Design review of a minibinder against 7,8-dihydroneopterin aldolase

The target was 7,8-dihydroneopterin aldolase from Actinomycetota: MQAMPDRVRLTGMRFSATHGVYDFERAQPQTFVVDVTCELLSRPDSDELATTLDYAELARVIAADVTGEPVNLIESLAERIARTCLRHPLVGAVEVTVHKPNAVMPVELTDITVTITRSRPA

The starting binder was: GRVPPYSAEFWRRLHARIRKYMKLFFEAGKLYPTAREVQEFLEEHQDLSEAEVLRRFDEALERRLAQ

Computed backbone of the complex, before any changes:
């Protein structure tokens, strides 16, 4: 019997950080938003927290990635977050979206996002 | 760094101007400068006082709005 992997999704996590190429971006915080979807390698075998992905701990490690050392590109931030999520032994694949909605742009827009998908090596 | 270590007050005032002019350019139907152009402006004026940089920033953007 084939089953689709279970997924844990944390959506709309908001952070204040200074990612960007330019000095003016590094000098003042702006909002970044993160969504992650983690595909689990196994299903919980009981109704106990120890048998599944701890959502609060996942959010904490993602927050540490976003509020840590600034990066130039939001693609690099997404990659950092993906690698962190994949360190968890239950996570087989992850989709990460990083939003930078307040970036300085020549046109008005609602949002800017980068989305990546990463999985464990075969 | 590529620009002087400006004060926290300077950065707050610069960012307030950026938000103000982005709205004004949008309302005028004009393209606001790119992030690179903002950085280049700072680099071109790095030998001036903080107050003079802000004044020149306003002047440059007001000229572009009037075009």

All structures and changes in binding described here were computed, and none was measured.

The first step changed binder leucine 42 to phenylalanine in the second helix, where the leucine had grazed target Phe24. The variant was far inferior to its parent, the starting design, by the score. It could not be placed reliably on the target, so the cause was uncertain, though a rigid ring may have fitted this spot less well than leucine.

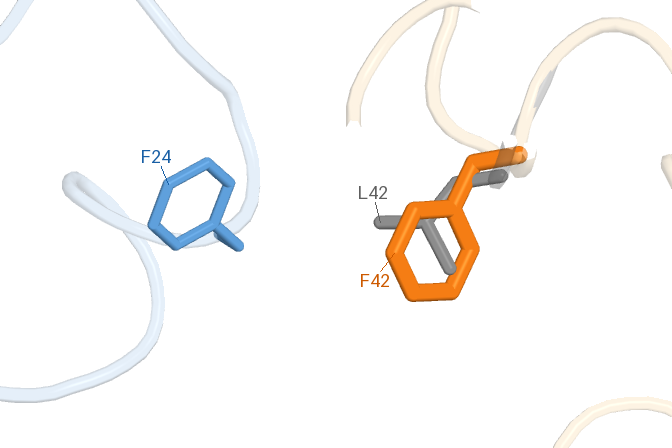
Leucine 42 to phenylalanine, overlaid on the parent's pose near target Phe24, with the old side chain gray, the new one orange and the target blue. Each close-up shows one of several predicted models, with close polar atoms joined by dashes; the description keeps to bonds found in a majority of the models.

The next step combined alanine 35 to glycine with valine 53 to isoleucine. Binder Ala35, in the second helix, had rested against target Tyr22 and Phe24, while Val53, in the third, had no lasting contact with the target. The pair outperformed the parent in silico and was carried forward. Gly35 only brushed target Tyr22, Phe24 and Val104, and Ile53 stayed off the interface. Removing a methyl group may have given the target's rings room to settle, but neither substitution was tested alone.

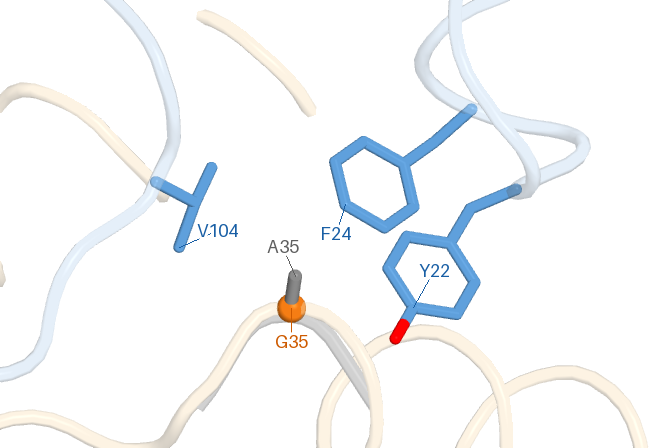
Alanine 35 to glycine, with target Tyr22, Phe24 and Val104.

In the binder's N-terminal loop, arginine 2 to tyrosine replaced a residue whose backbone had hydrogen-bonded to target Asp23. By the model, this variant was less likely to bind, and it was dropped. Tyr2 made no persistent contact. Since the lost bond belonged to the backbone, any side-chain effect was probably indirect.

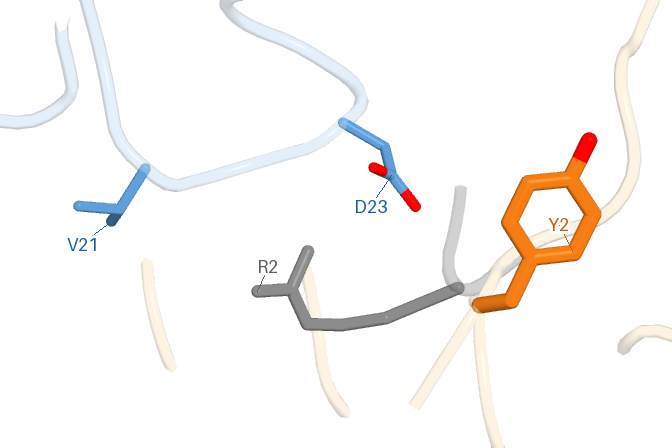
Arginine 2 to tyrosine, with target Val21 and Asp23.

Phenylalanine 26 to aspartate followed in the binder's first helix, where the ring had lain against target Glu108. It underperformed badly in silico, and the parent stayed. No dependable pose emerged, plausibly because the substitution removed a broad packing surface and brought a negative charge near the glutamate.

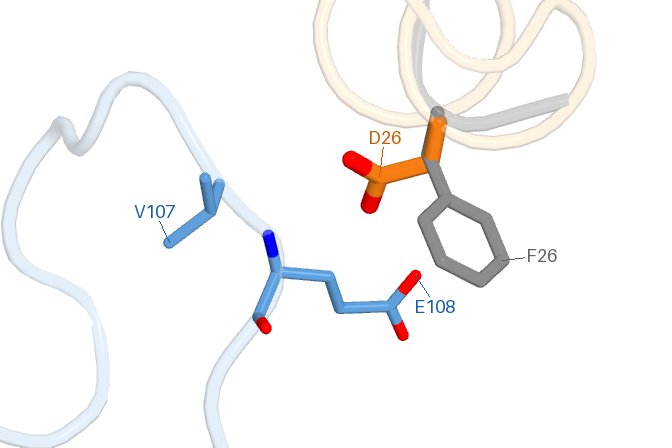
Phenylalanine 26 to aspartate, overlaid on the parent's pose beside target Val107 and Glu108.

The fifth step paired arginine 12 to lysine with leucine 42 to glutamate. Binder Arg12, in the first helix, had lightly touched target Gln28, as Leu42 had target Phe24. Far inferior by the score, the pair was discarded. Its placement on the target was unresolved. Lysine preserved the charge, making glutamate near the target's aromatic ring the likelier cause, although the two effects were not separated.

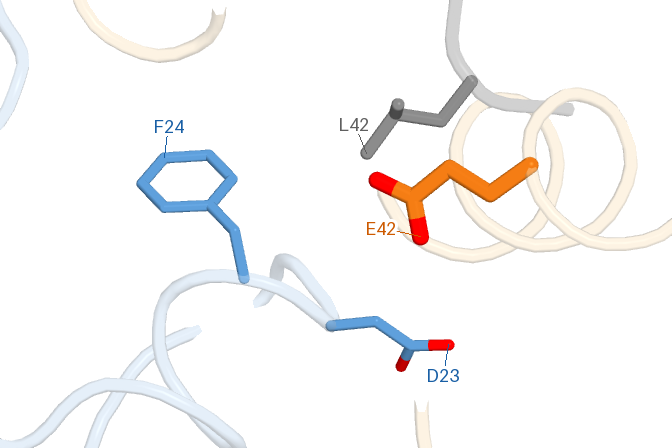
Leucine 42 to glutamate, with target Asp23 and Phe24.

Arginine 12 to threonine then came with glutamine 39 to leucine. Binder Arg12 had skimmed target Gln28, while Gln39, in the second helix, had packed against target Tyr22 and Asp23 and hydrogen-bonded to both the backbone and side chain of Asp23. The model rated the variant much less likely to bind, and it was not kept. It had no reliable pose. Leucine's side chain cannot form those hydrogen bonds, which suggested a cause, but Thr12 may also have contributed.

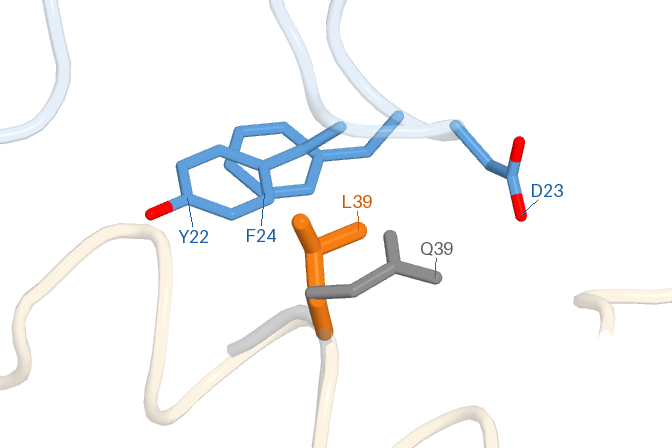
Glutamine 39 to leucine, overlaid on the parent's pose beside target Tyr22, Asp23 and Phe24.

The seventh step changed binder glycine 35 to tryptophan, at a site of light contact with target Tyr22, Phe24 and Val104. The parent outperformed it by a wide margin in silico and was retained. The variant gave no trustworthy complex. Together with the earlier glycine result, this suggested that the helix passed too close to the target to admit a bulky side chain.

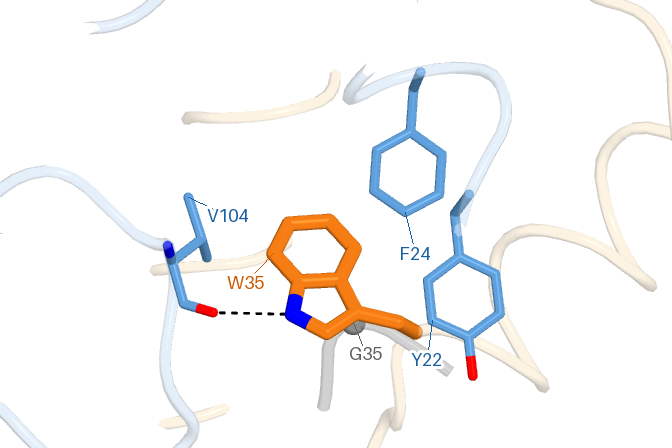
Glycine 35 to tryptophan, with target Tyr22, Phe24 and Val104.

In the loop between the binder's first two helices came tyrosine 32 to aspartate. The tyrosine had packed against target Val104 and Pro106 and shared a backbone-to-backbone hydrogen bond with Pro106. By the score the variant was far inferior, and it was set aside. Its position on the target could not be established. A short, charged side chain was probably a poor replacement for a ring on this nonpolar patch.

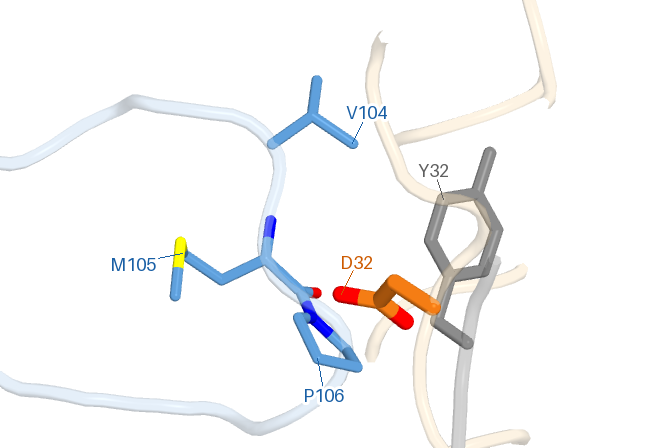
Tyrosine 32 to aspartate, overlaid on the parent's pose beside target Val104, Met105 and Pro106.

Valine 38 to isoleucine altered a residue in the binder's second helix that had leaned on target Phe24. This design was more likely to bind, by the model, and became the parent, keeping Gly35 and Ile53. Ile38 met the same target ring. Its extra carbon probably filled the space more fully while preserving the branched, nonpolar character of valine.

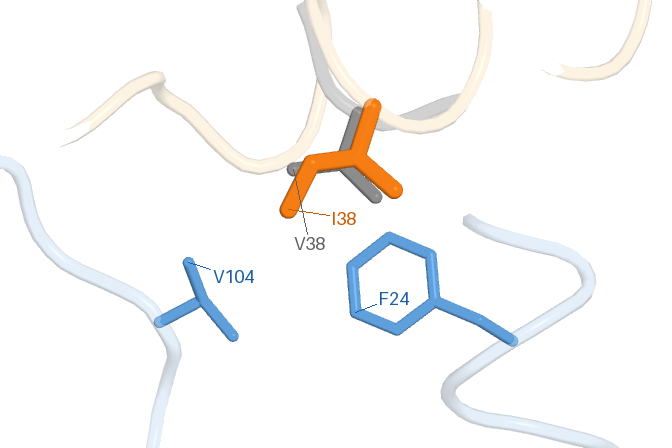
Valine 38 to isoleucine, with target Phe24 and Val104.

The tenth step took methionine 22 to valine in the binder's first helix, where methionine had packed against target Val104. The substitution underperformed in silico and was left behind. Val22 lost that contact and only grazed target Glu108, suggesting that the position needed methionine's length and flexibility to reach its partner.

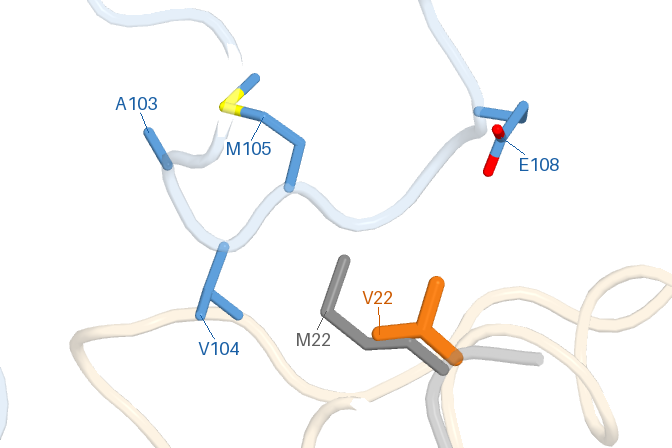
Methionine 22 to valine, with target Ala103, Val104, Met105 and Glu108.

Earlier in the same helix, tryptophan 11 to tyrosine replaced a ring system that had spanned target Asp23, Phe24, Ala27 and Gln28. The result was far inferior by the score, so tryptophan stayed. Tyr11 reached only target Phe24 and Ala27. Binder Val3 also lost its packing and backbone hydrogen bond with target Asp23, although binder Arg2 gained a salt bridge to that residue. The smaller ring apparently covered too little surface, and the new charge pair did not compensate.

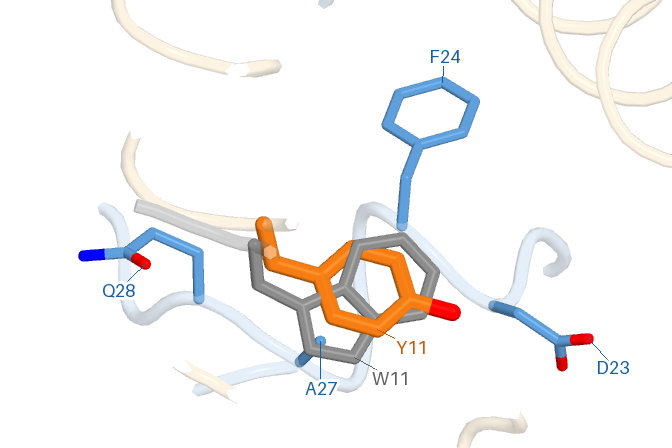
Tryptophan 11 to tyrosine, with target Asp23, Phe24, Ala27 and Gln28.

Binder glutamine 39 to phenylalanine was tried next, replacing the residue that packed against target Tyr22 and Asp23 and hydrogen-bonded to the latter. The variant was much less likely to bind, by the model, and was rejected. No convincing pose was found. A ring might have suited the target's tyrosine, but probably could not make up for the amide's bonds to the aspartate.

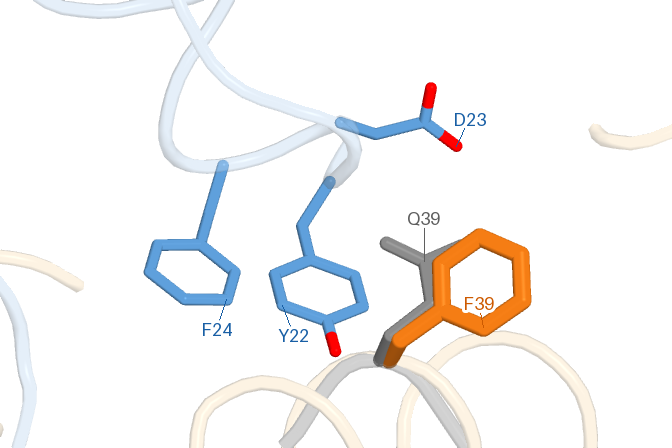
Glutamine 39 to phenylalanine, overlaid on the parent's pose beside target Tyr22, Asp23 and Phe24.

Glutamine 39 to isoleucine altered the same contact with target Tyr22 and Asp23. It too underperformed heavily in silico, leaving the parent unchanged, and its pose was uncertain. Leucine, phenylalanine and isoleucine had now all accompanied large losses despite their different shapes, which pointed to missing hydrogen bonds as the shared cause.

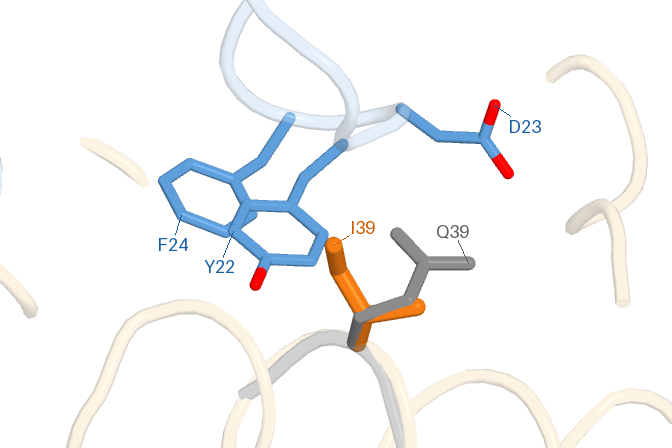
Glutamine 39 to isoleucine, overlaid on the parent's pose beside target Tyr22, Asp23 and Phe24.

The fourteenth step changed valine 3 to phenylalanine in the binder's N-terminal loop. Val3 had sat against target Asp23 and hydrogen-bonded to it through the backbone. The variant was inferior by the score and went no further. Phe3 held no lasting contact, perhaps because the larger ring kept the loop from lying close to the target.

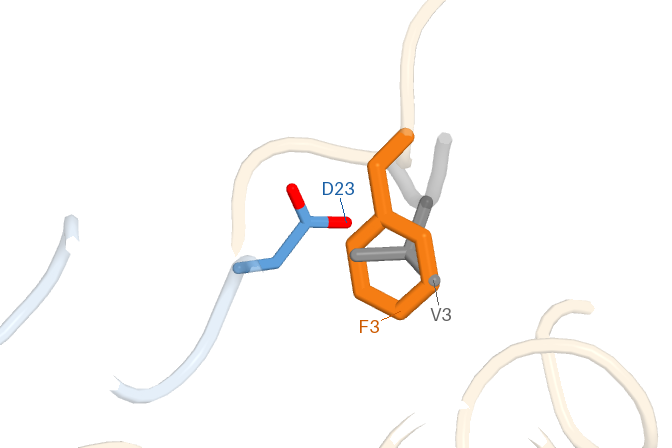
Valine 3 to phenylalanine, with target Asp23.

Binder arginine 2 to tyrosine then recurred, now in the parent carrying Ile38, where the Arg2 backbone still bonded to target Asp23. This time the two designs were about level in silico, and the parent was kept. Tyr2 again made no persistent contact and binder Val3 lost its backbone bond to target Asp23, while binder Phe26 gained packing against target Val107. That gain may have offset the losses, but tyrosine offered no advantage in either background.

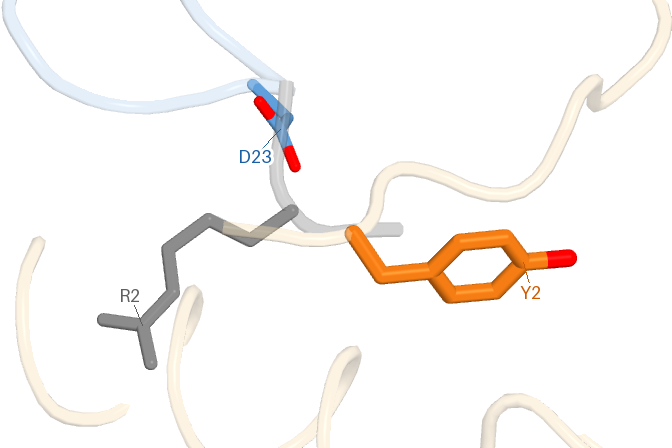
Arginine 2 to tyrosine, with target Asp23.

At the binder's N terminus, glycine 1 to arginine replaced a residue that had just brushed target Asp23. The model judged the variant less likely to bind, and glycine remained. Arg1 touched the aspartate just as lightly and formed no salt bridge. The contacts did not explain the decline.

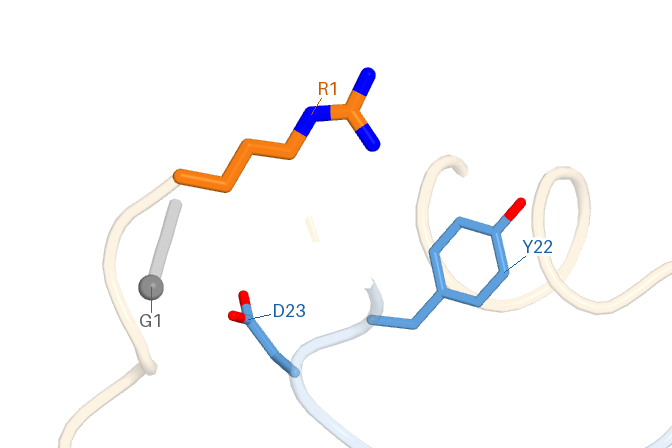
Glycine 1 to arginine, with target Tyr22 and Asp23.

The seventeenth step changed binder tyrosine 32 to phenylalanine, at the loop position that rested on target Val104 and Pro106 and bonded to the Pro106 backbone. Far superior by the score, it became the parent. Phe32 preserved all those contacts, and binder Phe26 gained packing against target Pro106 and Val107. Losing the hydroxyl may have spared the cost of burying a polar group and let the surfaces sit closer, in keeping with the poor result for aspartate here.

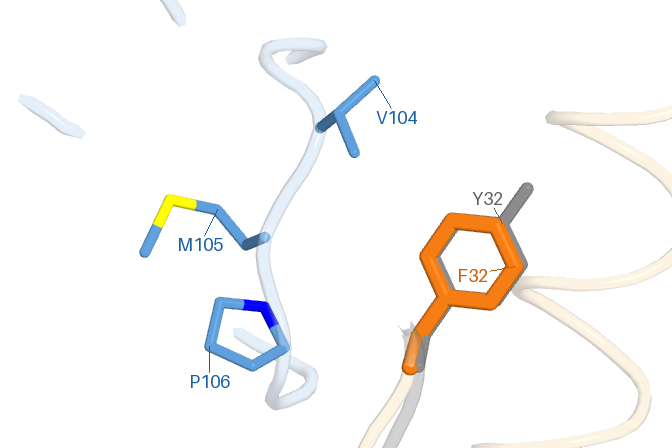
Tyrosine 32 to phenylalanine, with target Val104, Met105 and Pro106.

Histidine 15 to asparagine followed in the binder's first helix. His15 had hydrogen-bonded to the backbone of target Phe24 and packed against target Phe24 and Gln28. The variant was about as likely to bind as the parent, by the model, and was not adopted. Asn15 kept the hydrogen bond and the Gln28 contact but no longer packed against Phe24, and binder Leu31 lost its packing against target Pro106. The hydrogen bond thus seemed to matter more than the ring.

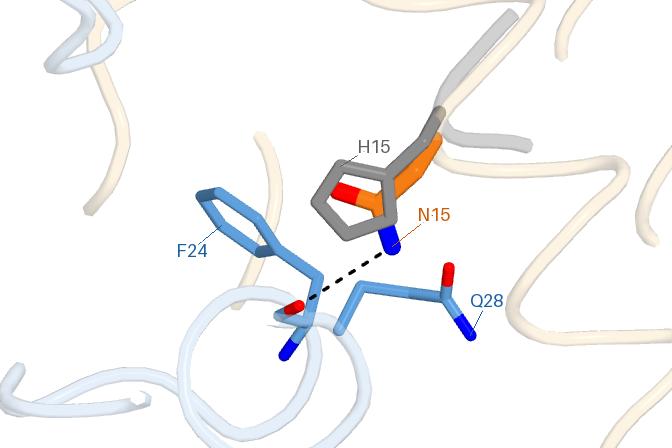
Histidine 15 to asparagine, with target Phe24 and Gln28.

The best design overall carried tyrosine 32 to phenylalanine, alanine 35 to glycine, valine 38 to isoleucine and valine 53 to isoleucine, and it far outperformed the starting design in silico.

Its sequence was: GRVPPYSAEFWRRLHARIRKYMKLFFEAGKLFPTGREIQEFLEEHQDLSEAEILRRFDEALERRLAQ

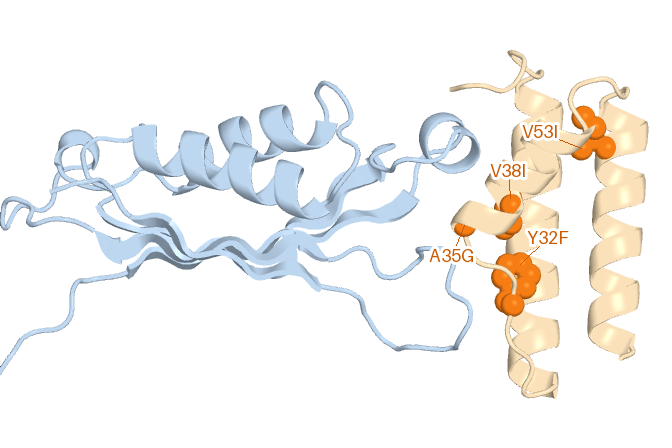
The whole final complex, with the target pale blue, the binder pale orange and the side chains that differ from the start as orange spheres.

The predictions favored a binder that gripped two stretches of the target. On the first, from target Tyr22 to Gln28, they favored glutamine at binder position 39 to hydrogen-bond with target Asp23, tryptophan at 11 for broad coverage, and isoleucine at 38 against target Phe24. Binder position 15 accepted either histidine or asparagine as a partner for the target backbone, and position 35 appeared to need a very small residue. Binder Val3 and the Arg2 backbone added contacts with target Asp23, while binder Arg36, never varied, lay against target Tyr22.

On the second stretch, the target loop from Val104 to Glu108, the predictions favored nonpolar binder side chains: phenylalanine at 32 and 26 and a long methionine at 22. Binder Leu31 and Thr34, both untested, also rested on target Pro106. The predictions argued against aspartate facing this loop, nonpolar replacements for binder Gln39, and smaller residues at 11 or 22. They also disfavored large rings at 3, 35 or 42, arginine at 1 and probably a negative charge at 42, so even a light contact was no sign that a position was free to change.